A binder for this HIT domain-containing protein from the Patescibacteria group faces a chemically mixed site, where greasy side chains lie among charges, histidines and exposed loop backbone. A nanobody must cover the nonpolar patches while giving buried polar groups a partner. All structures and binding effects here are computed, not measured, and may be mistaken.

Target: MPVIFETDKFLVLAADHPHHDRNNGGHAKVMPKQRFGDRTEMANDLYLALMQLVRLSGEAITTVIRRKGIDVVRINYQDMGNWCYFPETRGEPHIHVQLYVRSNGEKHPTDDPRFRAFPEALFLPYVGDSPEYYESFQRYSDDDCKDIKAEIEQLLQSEKYLGLAEQL

Starting nanobody: QVQLVQSGGGLVQAGGSLRLSCAASVRIDSLLLTGWYRQAPGKQRELVADITVYGSKRYADSGKGRFTISRDNAKNTVYLQMNRLKPEDTAVYYCHALYEDWGIFYAWGQGTQVTVSS

In silico complex, binder last:
């Protein structure tokens, strides 16, 4: 379970069951530790801190994954509840922002004609119907997580993100 | 879904100690964070302590120095050791877990009453 970065109030994770393969750019999640069902339940300052951490995390991941030779183009940011687990889950859903890192030359495990490399929509079949689609996906390695954490720490010291660390 | 089954608790005199236990239906080291909230009558549920998968611990000010969170991965159990208990610690204590299972979920234990008499 790779926690990339932890603060008093937040977690940055490498997805344990990635929706997007590490070699295409990878999949990370950003969330508060406190449980919320929806972002509209958050106090203003906590919500704004979450959004800034999301932006900072996206920048860090982009920098690191590019350095490792993947031609990252952009990140798809997605705030999903638990609809991917809808009929089988009974835990309380918790808010989190998915970071799906998109790259030129993405390779996909299916010949489904709806599925294309960037810039076309990321194909996310329901895991209950298509578990084989995700079977070969790799998460961020321990080295990936270590390097992303270090980049996050560096960005938190930068002028662009001045004062953010105290609100995390 | 992750199930959390609590044990421990009860009535204790001020100055005494209790150990709360929370057994998970999955490996404890597969949970992003586990810990304890408490809720006194008429109050909101508040964090007491939690521990992340990497072992980082947080304590609310109300219990800092008196309470210790720990886990035993072999027994899939998290513990809250509460020492030098005060009447203000009287509450229902809920263990909780934050976990990933394709989505992100929270689970709660059934609750355990702790009553500290003066």
């Amino acid at each position: 379970m790779p926690v990339i970065f932890e603060t008093d109030k937040f977690l940055v994770l490498a997805a344990d069951h990635p929706h997007h393969d590490r070699n295409n750019g990878g999949h990370a999640k950003v969330m508060p530790k406190q449980r919320f069902g929806d972002r509209t339940e958050m106090a203003n300052d906590l919500y704004l801190a979450l959004m800034q951490l999301v932006r900072l995390s996206g920048e860090a991941i982009t920098t690191v994954i590019r350095r490792k030779g993947i031609d990252v183009v952009r990140i798809n940011y997605q705030d999903m509840g638990n609809w991917c687990y809808f009929p089988e889950t009974r835990g309380e859903p918790h808010i989190h922002v998915q970071l799906y890192v998109r790259s030129n030359g993405e390779k996909h495990p299916t010949d489904d004609p709806r599925f294309r490399a960037f810039p076309e929509a990321l194909f996310l079949p329901y895991v209950g119907d298509s578990p084989e689609y995700y079977e070969s996906f790799q998460r961020y390695s321990d080295d990936d997580c270590k390097d992303i954490k270090a980049e996050i720490e560096q960005l938190l010291q930068s002028e662009k993100y001045l004062g953010l660390a105290e609100q995390l | 879904q992750v199930q959390l089954v609590q044990s421990g608790g009860g009535l204790v005199q001020a100055g005494g100690s209790l150990r709360l236990s929370c057994a998970a239906s999955v490996r404890i080291d597969s949970l992003l964070l586990t810990g304890w909230y408490r809720q006194a009558p008429g109050k909101q549920r508040e964090l007491v302590a939690d521990i992340t998968v990497y072992g980082s611990k947080r304590y609310a000010d109300s219990g800092k120095g008196r309470f210790t969170i720990s886990r035993d991965n072999a027994k899939n159990t998290v513990y809250l050791q509460m020492n030098r208990l005060k009447p203000e610690d009287t509450a229902v204590y809920y263990c909780h877990a934050l976990y990933e299972d394709w989505g992100i979920f929270y689970a709660w234990g059934q609750g355990t009453q702790v009553t500290v008499s003066s």

Numbering runs sequentially along each chain, with no antibody scheme. Every change is made in the binder.

## Mutant 1: L33→W

Which is predicted to bind more strongly, L33→W in CDR1 or the starting design?

Result: The starting design, by far. L33 rests against target K33, whereas the tryptophan mutant cannot be placed reliably. The large ring may simply not fit.

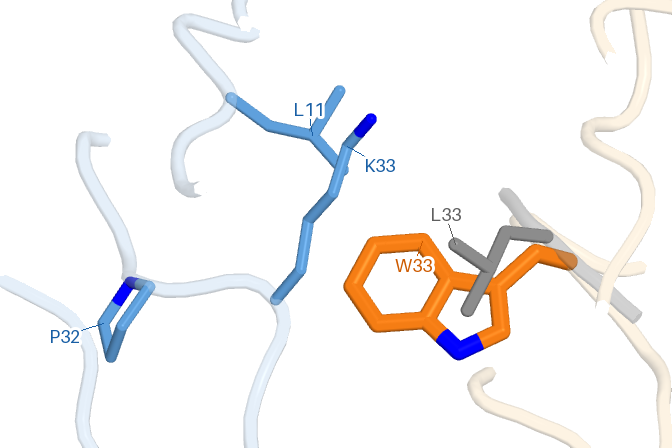
L33→W near target L11, P32 and K33, with the old side chain gray, the new one orange and target residues blue. The close-ups each come from a single predicted structure, whose polar contacts are dashed; a bond that most other predictions lack is treated as absent in the text.

## Mutant 2: Y106→G

Would Y106→G in CDR3 strengthen the modelled grip?

Result: No, it greatly weakens it. Glycine keeps the backbone hydrogen bond with target E92, but loses tyrosine's packing on target R35 and its hydrogen bond to the target's K33 backbone. The added flexibility may also loosen the loop.

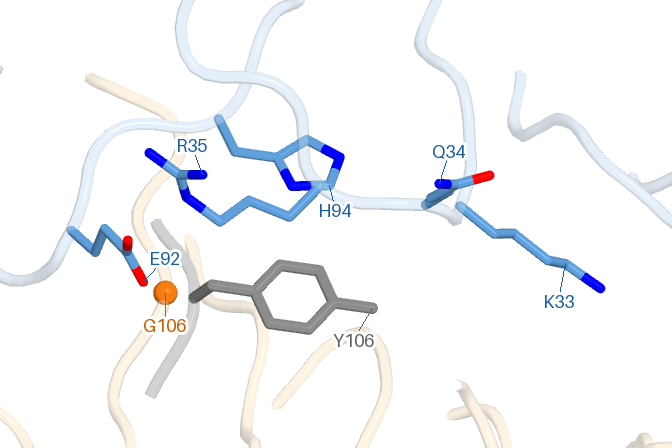
Y106→G beside target K33, R35 and E92.

## Mutant 3: L33→Y

Is L33→Y a predicted upgrade?

Result: No, a steep downgrade. Tyrosine still touches target K33, bonds to its backbone and reaches target L11. Meanwhile target M1 trades contact with binder L32 for binder Y54. These contacts do not explain the loss, though both aromatic replacements suggest that bulk is unwelcome here.

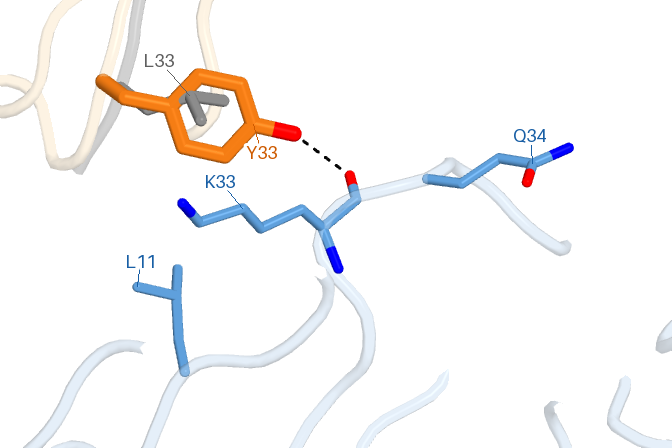
L33→Y beside target L11, K33 and Q34.

## Mutant 4: Y99→Q

Is Y99→Q in CDR3 expected to improve on the starting design?

Result: No, it is a long step backward. Y99 only grazes target G91, yet the glutamine mutant has no dependable binding pose. So little contact cannot explain this; perhaps the ring supports CDR3's shape.

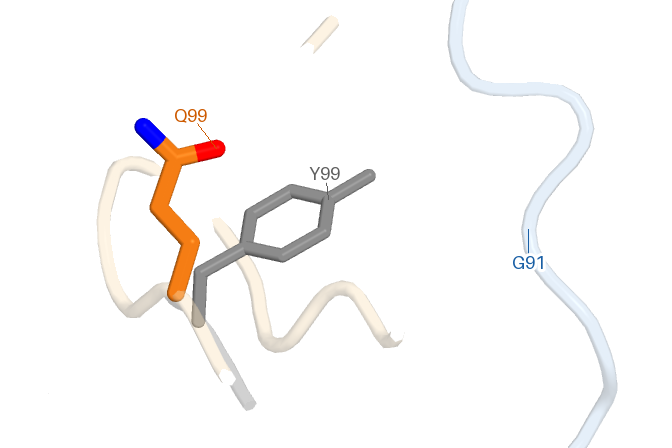
Y99→Q near target G91.

## Mutant 5: Y54→L and G103→D

After Y54→L in CDR2 and G103→D in CDR3, does the binder attach better in the model?

Result: Yes, it attaches better, and both changes carry forward. Leucine gives up tyrosine's hydrogen bond to the target's V3 backbone but lies against target V3 and E6. G103 merely brushed target K29, whereas aspartate meets target W83 and hydrogen-bonds to target H96, a natural partner for a carboxylate. Binder W102 also gains a backbone hydrogen bond to target H19. Neither change can be credited alone.

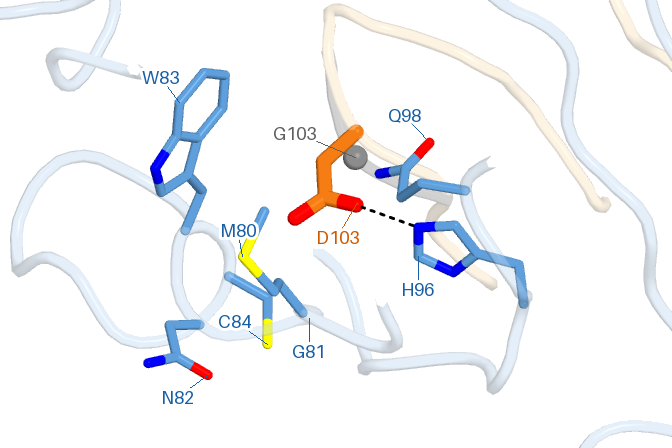
G103→D among target G81, W83, C84 and H96.

## Mutant 6: T52→P

Does T52→P in CDR2 tend to improve or spoil predicted binding?

Result: It tends to spoil it. Proline still touches target E6 but has no hydroxyl to bond with the carboxylate. Binder S56 also loses its hydrogen bond to that glutamate, and a new one from the binder's G55 backbone apparently does not compensate.

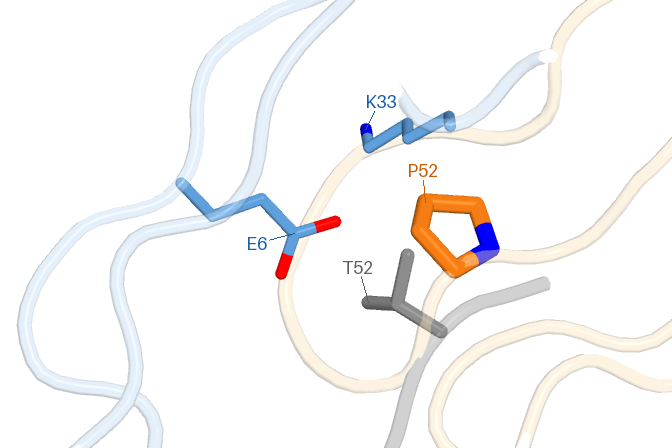
T52→P near target E6 and K33.

## Mutant 7: L54→F and E100→G

Rank L54→F with E100→G against the best design so far: which should bind more strongly?

Result: The best design so far, by a wide predicted margin. Phenylalanine keeps contact with target V3 but not E6. In CDR3, glycine forfeits E100's salt bridge with target K29 and hydrogen bond to the target's D16 backbone, although binder D101 newly bonds to target H17. The lost charge pair is a plausible cause, but is not tested separately.

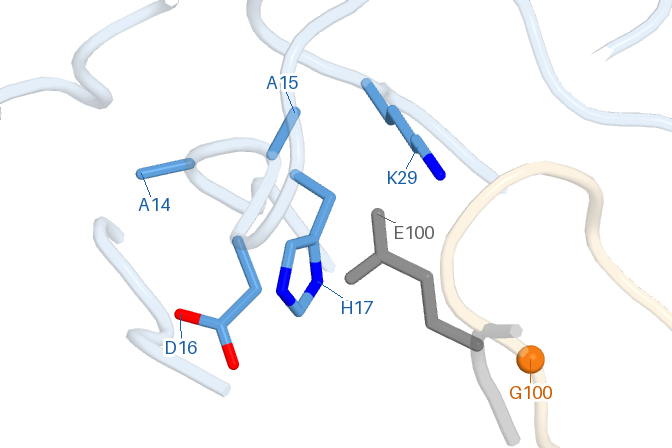
E100→G near target A15, D16, H17 and K29.

## Mutant 8: T52→D and W102→I

Would T52→D with W102→I tighten the computed grip?

Result: No, it loosens it severely, leaving the pose uncertain. Aspartate would put a negative charge where threonine bonded to the acidic target E6. In CDR3, isoleucine replaces a broad ring nestled against target H17, W83, V127 and Y134. Either change could be responsible.

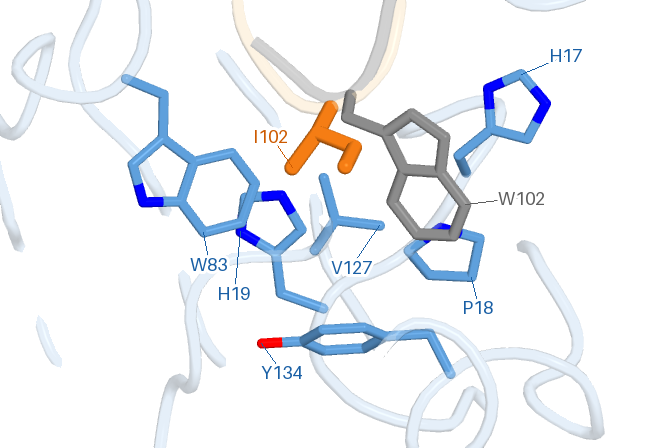
W102→I, with the mutant laid onto the earlier design's pose, among target H17, W83, V127 and Y134.

## Mutant 9: L54→I

Is L54→I an upgrade in the model?

Result: No, more of a sidegrade, so leucine stays. Both isomers lie against target V3 and E6, suggesting that branching matters little here. Binder F105 loses contact with target T89 at no evident cost.

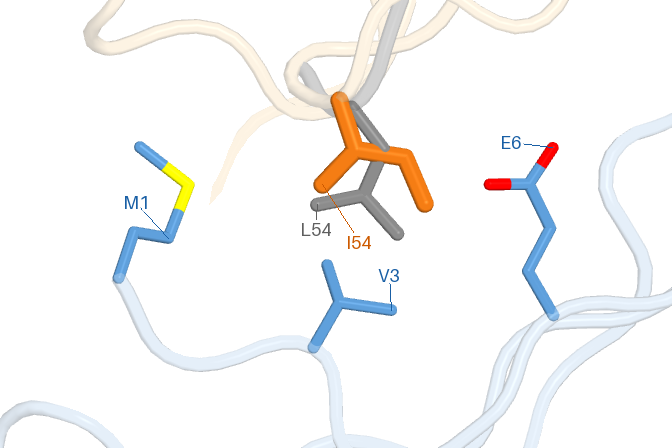
L54→I beside target M1, V3 and E6.

## Mutant 10: W102→G

Is W102→G predicted to improve on the best design so far?

Result: No, it is a step backward. Tryptophan's contacts with target H17, H19, W83, V127 and Y134 vanish, and glycine makes no lasting ones. Binder E100 also lets go of target D16. New hydrogen bonds from binder Y99 to target G91 and binder D103 to target W83 seem unable to make up for the ring.

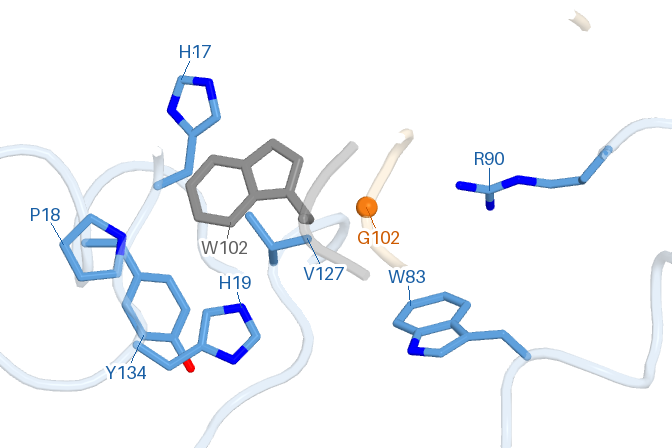
W102→G among target H17, H19, W83, V127 and Y134.

## Mutant 11: T52→S

After T52→S, is the binder expected to attach better than before?

Result: Yes, it attaches better, and serine carries forward. The hydrogen bond to target E6 survives while the packing against it goes, and binder D103 gains a bond to the target's W83 backbone. Perhaps dropping the methyl lets the binder settle more comfortably. Binder S56 loses its bond to target E6, as it does with proline, so the hydroxyl at 52 looks like the more important donor.

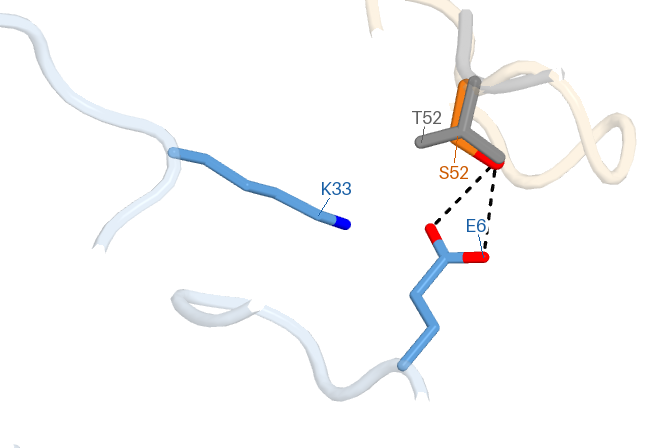
T52→S near target E6 and K33.

## Mutant 12: W102→R and D103→Y

Does W102→R with D103→Y help or harm modelled binding?

Result: It harms it. Arginine still reaches target H17 and V127, but not W83, Y134 or H19. Tyrosine only skims the surface, giving up aspartate's hydrogen bonds to target H96 and the backbone of target W83 and C84. That backbone begins a helix, a setting that generally suits a carboxylate, though the cost cannot be divided between the changes.

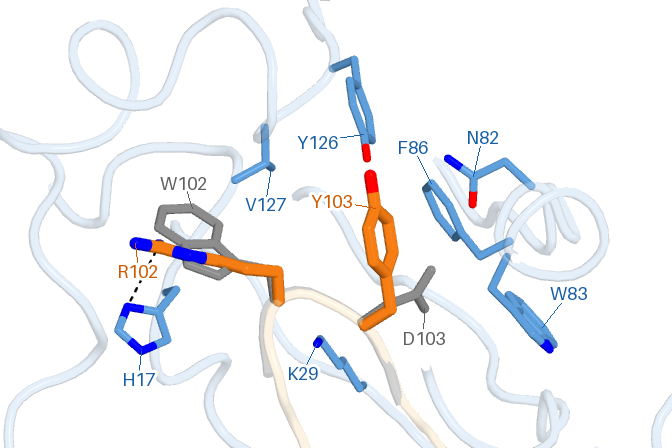
W102→R and D103→Y near target H17, N82, W83 and V127.

## Mutant 13: S30→Q and L54→Y

Which is predicted to bind more strongly, S30→Q with L54→Y or the best design so far?

Result: The best design so far. In CDR1, S30 hardly reaches target M1, and glutamine finds no stable partner. The restored tyrosine touches target M1 as well as V3. These contacts offer no clear explanation, and either change may be at fault.

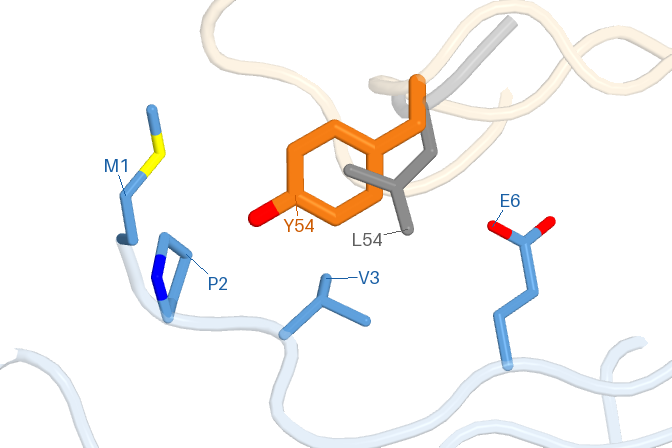
L54→Y beside target M1, V3 and E6.

## Mutant 14: R58→W and I104→L

Would R58→W in CDR2 with I104→L in CDR3 strengthen the predicted grip?

Result: No, it weakens it sharply. Arginine sits near a like charge, target K33, but touches it and target D8 and bonds to the latter's backbone. Tryptophan keeps none of this. Leucine retains isoleucine's contacts with target M31, H94 and H96 but loses K29. Both losses may contribute.

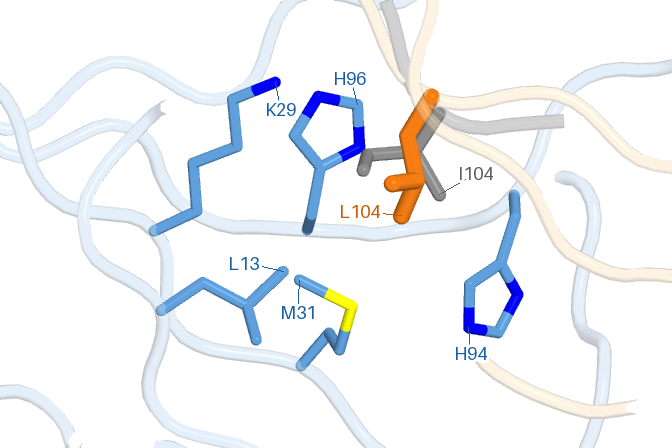
I104→L among target K29, M31, H94 and H96.

## Mutant 15: L98→S

Is L98→S in CDR3 a computed upgrade?

Result: No, a major downgrade. Leucine presses against target H94, while the small, polar serine only grazes target H94 and M31, probably leaving a gap. Binder D103 also loses its bond to the target's W83 backbone, and new contacts from binder L54, S56 and F105 do not rescue the design.

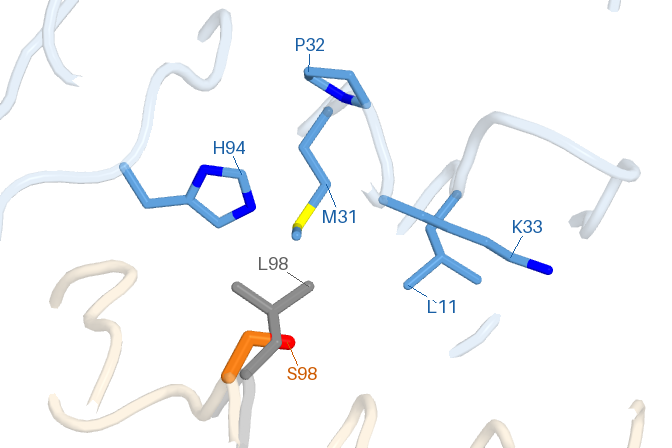
L98→S near target M31, K33 and H94.

## What the predictions favor

The best design overall is mutant 11, carrying T52→S, Y54→L and G103→D. It is predicted to bind far better than the start, with a confidently modelled interface.

Final nanobody: QVQLVQSGGGLVQAGGSLRLSCAASVRIDSLLLTGWYRQAPGKQRELVADISVLGSKRYADSGKGRFTISRDNAKNTVYLQMNRLKPEDTAVYYCHALYEDWDIFYAWGQGTQVTVSS

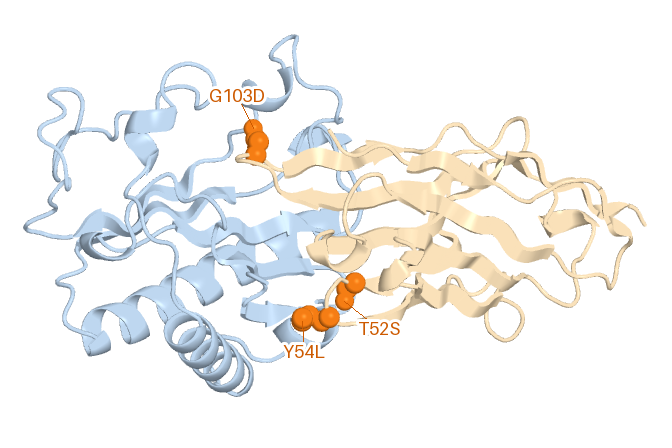
The final complex, with the target pale blue, the binder pale orange and side chains that differ from the start as orange spheres.

CDR3 carries most of the interface. The predictions favor leucine at 98 against target H94, tyrosine at 106 against target R35, and tryptophan at 102 among target H17, W83, V127 and Y134. Tyrosine at 99 matters despite its scant contact. Evidence from paired changes, which is less certain, supports glutamate at 100 for target K29, aspartate at 103 for target H96 and the W83 and C84 backbone, and isoleucine at 104.

Outside CDR3, the predictions favor a small hydroxyl at 52 for target E6, leucine or isoleucine at 54 against target V3, leucine at 33 and, tentatively, arginine at 58 for target D8. They argue against aromatic bulk at 33, proline and probably negative charge at 52, and stripping down the side chains at 98, 102 or 106.